# Design review: a minibinder against a bacterial antibiotic biosynthesis monooxygenase

The starting design is a 73-residue minibinder that lays its third and fourth helices against a bacterial antibiotic biosynthesis monooxygenase, across a site made of helices, strands and a loop.

Target sequence: MPRIKENEFFTVMVEFEVDPTYQQALIDGIADQVEQHFTHFTGFVSASFHASENGSRVVNYGQWLSKEAWESSSPATGFDIAKASIAEVIKRCGARTVEVDTFQVTQVIEKT

Starting design: SAEEIAEGVDLSSPEDMERFLAYLRENPGNFPKVHEVGRAMAARAKREIPKVKDPALKERARLFLSDVAALMI

Predicted complex (target, then binder):
């Protein structure tokens, strides 16, 4: 289960825009590639996929042990193959990236 | 700088966009730079792509950005 805790993980958010008829295909396709390729990287922690209710957006919420771990992926680790596979899914679904941003989780408020 | 590199790509030139992607794919040792350039390209695209009048060129630029962003995932 993904954890959202203060000062624990480096966060990457990628937002896609897609025709609603392809929203689920985009999610399924990217998730398959992440499961096959990214779960082997030492610095990878988790990825979750958030489907907008109107069907037109997907947000990938990715957690990594550090910014350096996210940035250190290289050809020697097979990361290029994983990225090429994800790019092909995006293209096949007619999706496009509208935002890529990085964050730190600095404050979490939970119900007591 | 990553901003200068991102601003140097001609978003009205399919050849320029393709050349840039080929370079990134064949030089993965620059991966930290790809993340910085990719973020700069995304920011530039958010400002500029909505202003593109030619629908075909707009779509090509959107696909280019998507290919760049995939290198950051």
């Amino acid at each position: 289960m993904p954890r959202i805790k203060e000062n624990e993980f480096f966060t990457v958010m990628v937002e896609f825009e897609v025709d609603p008829t392809y929203q689920q295909a985009l999610i399924d396709g990217i998730a398959d590639q992440v499961e096959q390729h990214f779960t082997h990287f030492t610095g990878f922690v988790s990825a979750s996929f958030h489907a907008s209710e109107n069907g037109s957006r997907v947000v990938n919420y990715g957690q990594w042990l550090s910014k350096e771990a996210w940035e250190s992926s290289s050809p020697a680790t097979g990361f290029d193959i994983a990225k090429a596979s994800i790019a092909e899914v995006i293209k096949r679904c007619g999706a496009r990236t509208v935002e890529v941003d990085t964050f730190q989780v600095t404050q979490v408020i939970e119900k007591t | 700088s990553a901003e200068e590199i991102a601003e140097g790509v001609d978003l009205s030139s399919p050849e320029d966009m393709e050349r840039f992607l080929a370079y990134l794919r064949e030089n993965p040792g620059n991966f930290p730079k790809v993340h910085e350039v990719g973020r700069a390209m995304a920011a530039r695209a958010k400002r500029e792509i909505p202003k593109v009048k030619d629908p075909a060129l707009k779509e090509r630029a959107r696909l280019f950005l998507s290919d760049v962003a995939a290198l950051m995932i």

On binder helix 3, F31 rests against target E71, S73, F79 and K83, H35 lies against target W70 and E71, and K46 forms a salt bridge with target E99. Along helix 4, A69, A70, L71 and M72 meet target T97, A87, K83 and V100, respectively, and the terminal I73 reaches target V14, F16 and I86. Some like charges sit close together: E36 near target E71, R39 near target K67, and R62 near target R96.

All structures and binding changes here come from computational prediction, not laboratory measurement. Residues not labelled as the target's belong to the binder.

## Trial 1: H35P

H35P is predicted to be deleterious. The histidine lies against target W70 and E71, whereas the proline variant cannot be placed reliably on the target. Proline lacks the backbone NH that helical hydrogen bonding needs, so it probably disturbs helix 3 where it meets the site. The starting sequence remains the working design.

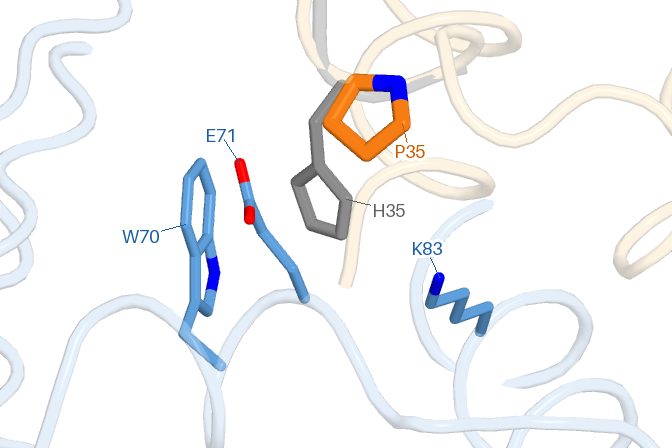
H35P laid onto the earlier design's pose, with the old side chain in gray, the new one in orange, and target W70, E71 and K83 in blue. Only one of the repeated predictions is pictured each time, with dashes for its possible hydrogen bonds; some don't hold up in repeat predictions, and the text doesn't count them.

## Trial 2: R39E

The charge reversal R39E is predicted to be deleterious. Because R39 sits near target K67, a glutamate could in principle turn repulsion into attraction, yet the variant has no dependable binding pose. One possible reason is that the wider site is rich in acids, including target E71, E99 and D101. R39 stays.

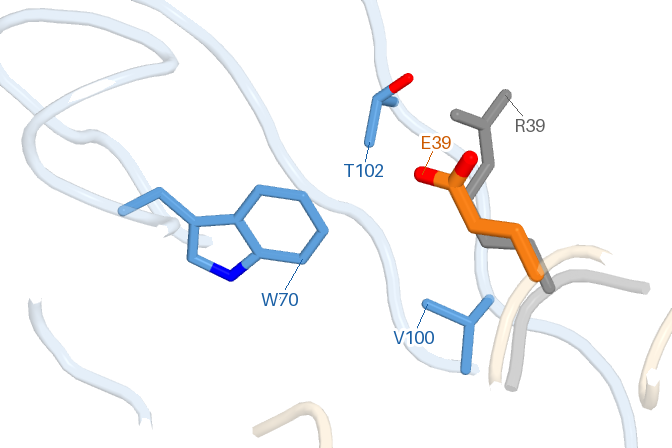
R39E with target W70, V100 and T102.

## Trial 3: A69L

For A69L, on helix 4, the predicted effect is strongly beneficial. Alanine touches only target T97, while leucine extends along the same strand to target V98. Elsewhere, F31 trades target K83 for target W70, and I73 gains a backbone hydrogen bond to that tryptophan. H35 loses its contact with target E71, and E36 no longer sits close to that like charge.

The likely explanation is that leucine covers nonpolar strand surface that alanine cannot reach, and the rest of the interface settles around it. A69L enters the working design.

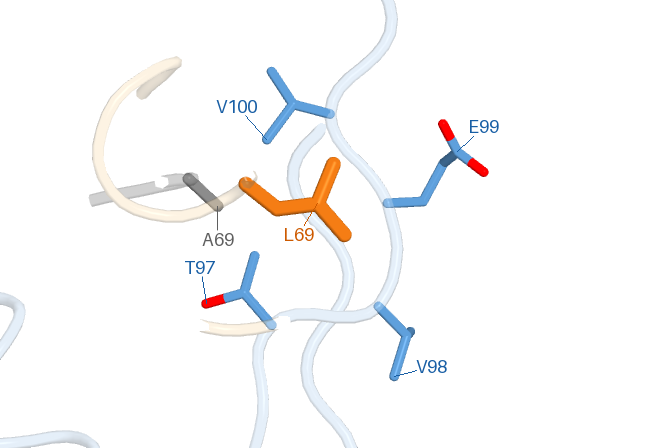
A69L beside target T97, V98, E99 and V100.

## Trial 4: G29L

G29L is predicted to be neutral. In the working design, this loop glycine makes a backbone-to-backbone hydrogen bond with target A76. Leucine finds no lasting contact, and a salt bridge from D67 to target K91 also disappears. Neither interaction seems essential, and the substitution is not carried forward.

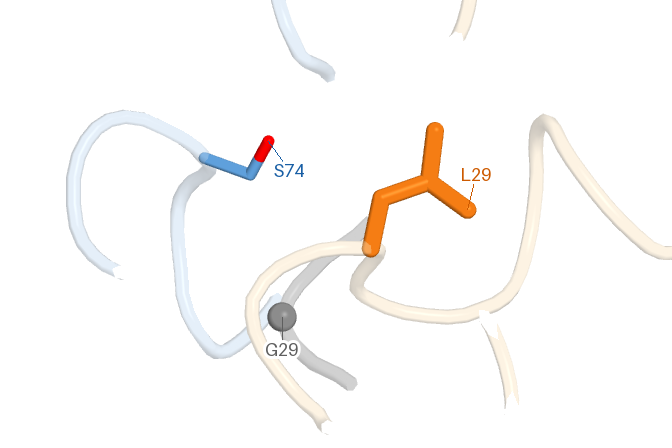
G29L near target S74, with the old binder laid onto the new pose.

## Trial 5: R62I/L71M

Together, R62I/L71M are predicted to make no appreciable difference. Isoleucine keeps the contact with target R96 while removing the positive charge beside it, and methionine only grazes target K83, as leucine does. D67 loses its salt bridge to target K91, and M72 loses contact with target V100. Relief of repulsion may be offset by these losses, or all of them may matter little. The working design is unchanged.

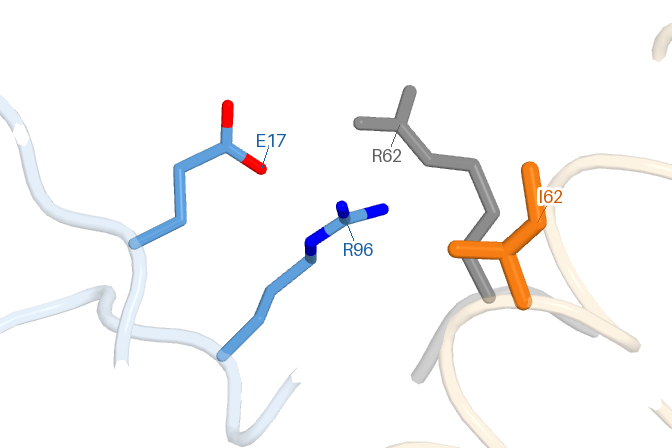
R62I with target E17 and R96.

## Trial 6: F31T/K46M

The prediction for F31T/K46M is strongly deleterious. In the working design, the F31 ring sits against target W70, E71 and S74, and K46 pairs with target E99. With both replaced, no trustworthy pose emerges. Threonine offers much less nonpolar surface and methionine cannot form a salt bridge, so either change, or both, could be responsible. Neither is kept.

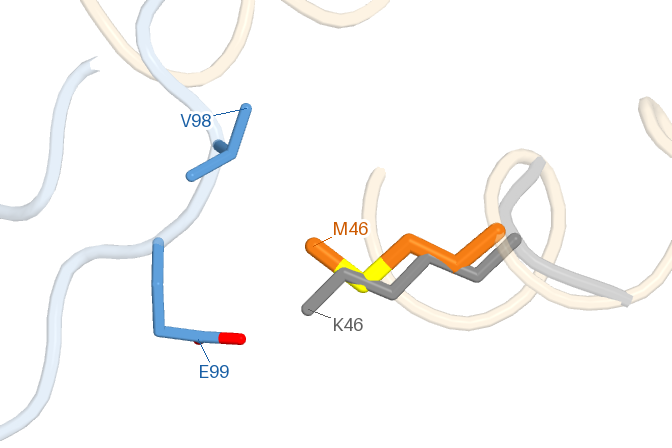
K46M laid onto the earlier design's pose, with target V98 and E99.

## Trial 7: S66E

S66E is predicted to be strongly deleterious. Serine nestles against target R96 and hydrogen bonds to the backbone of target T97. Glutamate keeps the first contact and adds a salt bridge there, but the backbone bond is lost and the binder shifts. F31 leaves target W70 and L63 leaves target R96. H35 and R39 now engage target E71, with R39 also close to the like charge of target K67.

A short hydroxyl that reaches the strand backbone appears to be worth more here than a charge pair requiring a longer side chain. S66 is retained.

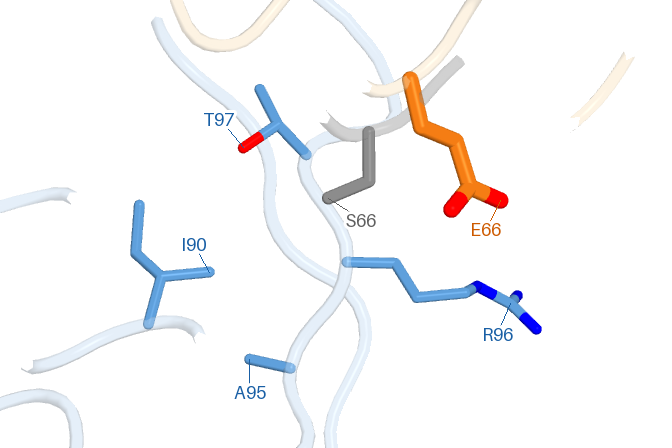
S66E among target I90, A95, R96 and T97.

## Trial 8: G29V/S66W

A strongly deleterious effect is predicted for G29V/S66W. G29 and S66 hydrogen bond to the backbone at target A76 and T97, respectively, while the variant's placement is too uncertain to assign contacts. Since position 29 tolerates leucine, crowding by tryptophan at 66 is the more plausible cause, although valine is not tested alone. The pair is set aside.

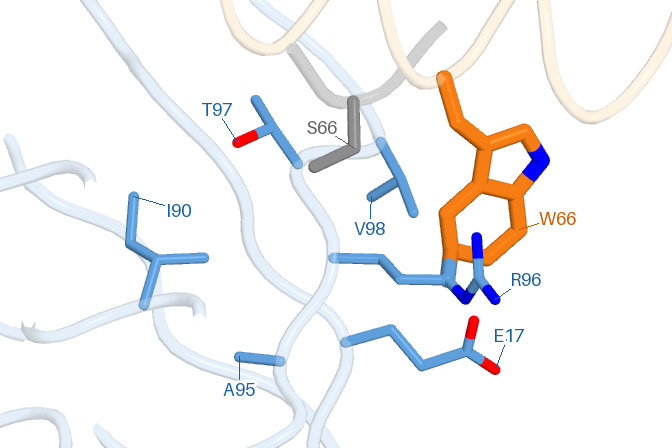
S66W with target E17, I90, A95, R96, T97 and V98.

## Trial 9: L69K

L69K is predicted to be deleterious. Lysine still lies along target T97 and V98, and it adds a hydrogen bond to the backbone of target V98 and a salt bridge with target E99. However, K46 loses its own bridge to that glutamate, F31 loses target W70, and D67 loses target K91.

The new lysine seems to take over an existing charge pair, while placing a charge where a nonpolar side chain serves better. Leucine stays.

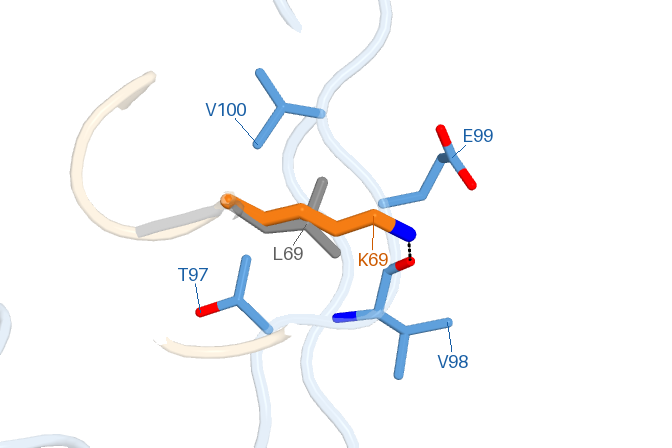
L69K alongside target T97, V98, E99 and V100.

## Trial 10: S66E/M72N

The combination S66E/M72N is predicted to be strongly deleterious. It replaces the serine that bonds to the backbone of target T97 and the methionine that covers target V100, leaving no well-defined pose. S66E is already very costly alone, so this says little about asparagine at 72. Both original residues remain.

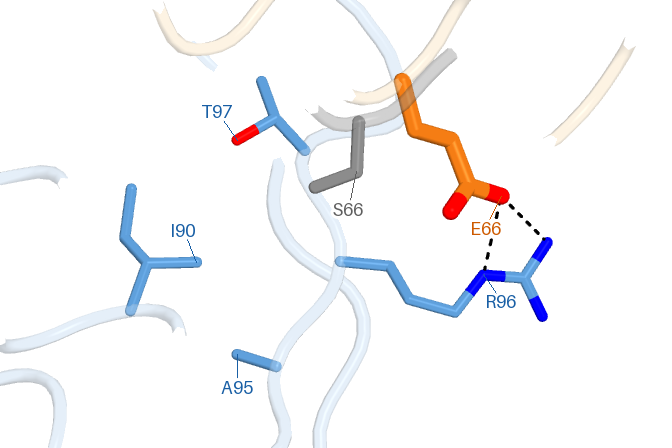
S66E with target I90, A95, R96 and T97.

## Trial 11: H35V

On helix 3, H35V is predicted to be beneficial. Valine touches target W70 just as histidine does, and the changes in contact lie elsewhere. P28 now meets target T77, F31 regains target K83, and P32 reaches target E71, while the bridge from D67 to target K91 is lost.

A compact nonpolar side chain may let this end of the helix and the preceding loop settle closer. Unlike proline, valine does so while keeping its backbone NH. H35V joins A69L in the working design.

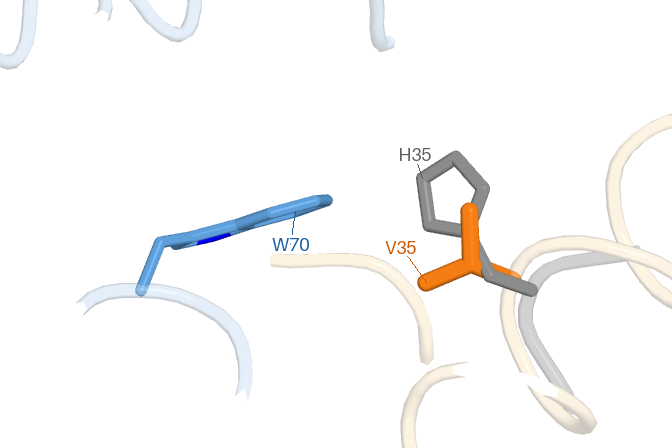
H35V next to target W70.

## Trial 12: K46R

The predicted effect of K46R is neutral. Arginine preserves the salt bridge with target E99 and adds a hydrogen bond to the backbone of target V98. P28 exchanges its contact with target T77 for a backbone hydrogen bond to target S74, and L69 loses a contact it has with target V100 in the working design. Either positive side chain appears adequate, and lysine is kept.

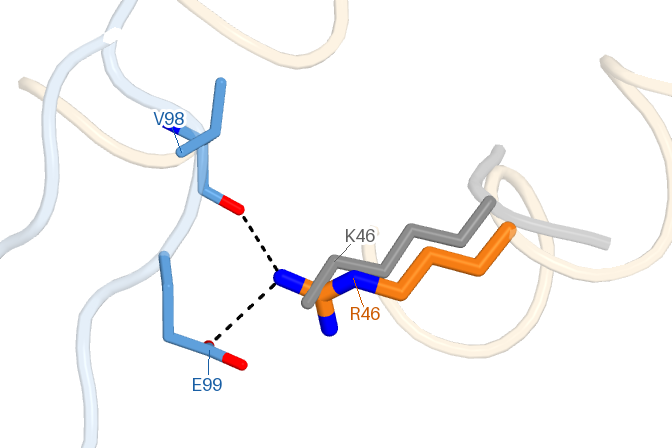
K46R with target V98 and E99.

## Trial 13: L69W

L69W is predicted to be strongly deleterious. Leucine touches target T97, V98 and V100, and tryptophan adds target E99 to these. Farther away, P28 loses target T77, and the backbone hydrogen bonds from G29 to target A76 and from I73 to target W70 disappear.

The bulky ring probably props the binder away from other parts of the site. Together with the alanine and lysine results, this suggests that position 69 suits a medium-sized nonpolar residue. L69 remains.

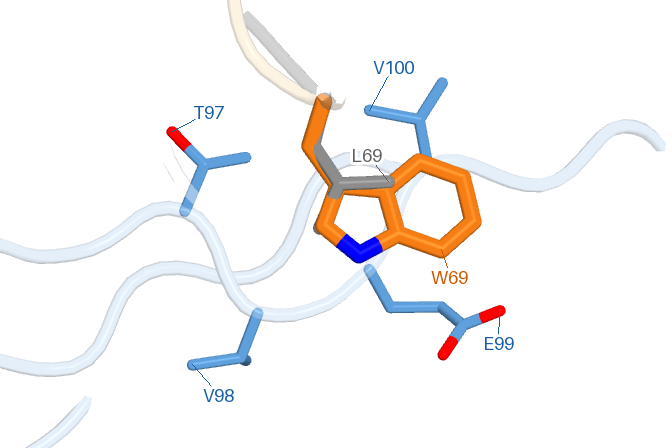
L69W against target T97, V98, E99 and V100.

## Trial 14: P28A/A70N

As a pair, P28A/A70N are predicted to be beneficial. At loop position 28, contact moves from target T77 to target P75. A70 only brushes target K83, I90 and T97, whereas asparagine hydrogen bonds to target T97. L69 also gains target E99, while G29 loses its bond to target A76, F31 loses target S74, and I73 loses target F16.

Another polar link to the strand and a reseated loop are both plausible contributors, and their effects cannot be separated. Both substitutions enter the working design.

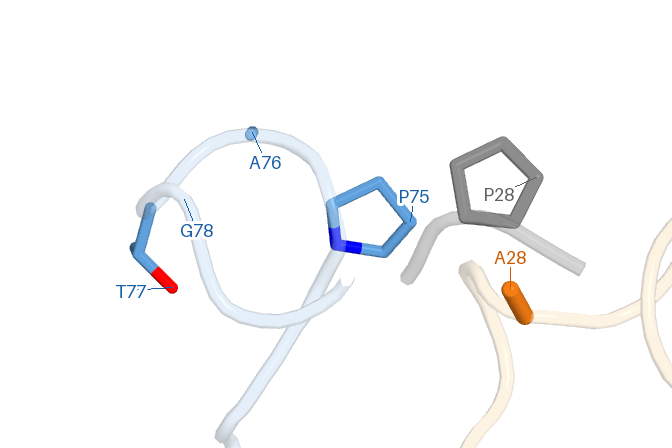
P28A beside target P75, A76, T77 and G78.

## Trial 15: N70H

For N70H, the prediction is deleterious. Histidine gives up the hydrogen bond to target T97, bonding instead to the backbone of target K83 and leaning on target I86 and A87. F31 regains target S74 and R39 forms a salt bridge with target D101, but A28 loses target P75 and M72 loses target V100.

Holding the strand from this position seems more useful than engaging the neighbouring target helix. N70 is retained.

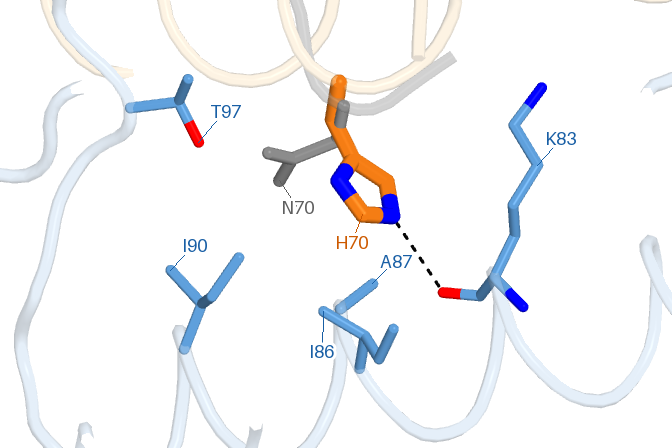
N70H among target K83, I86, A87, I90 and T97.

## Trial 16: R39Q

R39Q is predicted to be neutral. In the working design, arginine hydrogen bonds to target T102, and glutamine bonds instead to the backbone of target V100. F31 gains target S74 and I73 gains target I86, while A28 loses target P75. Read alongside R39E, this suggests that a positive charge is optional here and a negative one unwelcome. R39 stays.

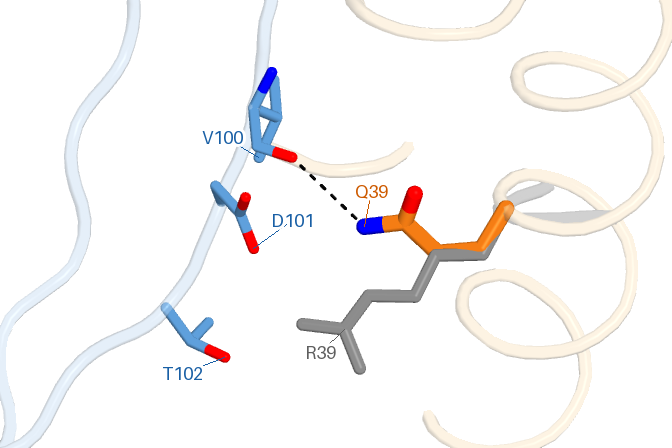
R39Q with target V100, D101 and T102.

## The final design

The best design overall carries P28A/H35V/A69L/A70N. It is predicted to bind far better than the starting design, and its interface is modelled with confidence.

Final sequence: SAEEIAEGVDLSSPEDMERFLAYLRENAGNFPKVVEVGRAMAARAKREIPKVKDPALKERARLFLSDVLNLMI

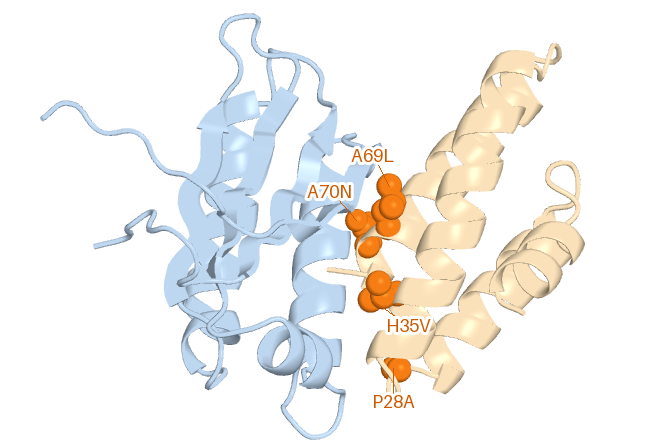
The whole final complex, with the target in pale blue, the binder in pale orange, and the side chains that differ from the start as orange spheres.

## What this target wants from a binder

The predictions favor a helix 4 that fits closely along the strand from target R96 to V100. This calls for a small hydrogen-bonding serine at 66 and a medium-sized nonpolar leucine at 69. At 70, asparagine bonded to target T97 is preferred to histidine, although its advantage over alanine is seen only together with A28. In the final model, E59 and L63 also engage target R96, while M72 and I73 cover target V100 and V14.

On helix 3, the predictions favor a compact valine at 35 against target W70, with the F31 ring retained beside it. Lysine or arginine at 46 can pair with target E99, and arginine or glutamine can supply a hydrogen bond at 39.

They disfavor proline at 35, glutamate at 39 or 66, lysine or tryptophan at 69, and probably bulk at 66, as well as giving up F31 and K46 together. An added salt bridge or a larger side chain is best judged across the whole interface, since several such local gains come with lost contacts elsewhere and weaker predicted binding.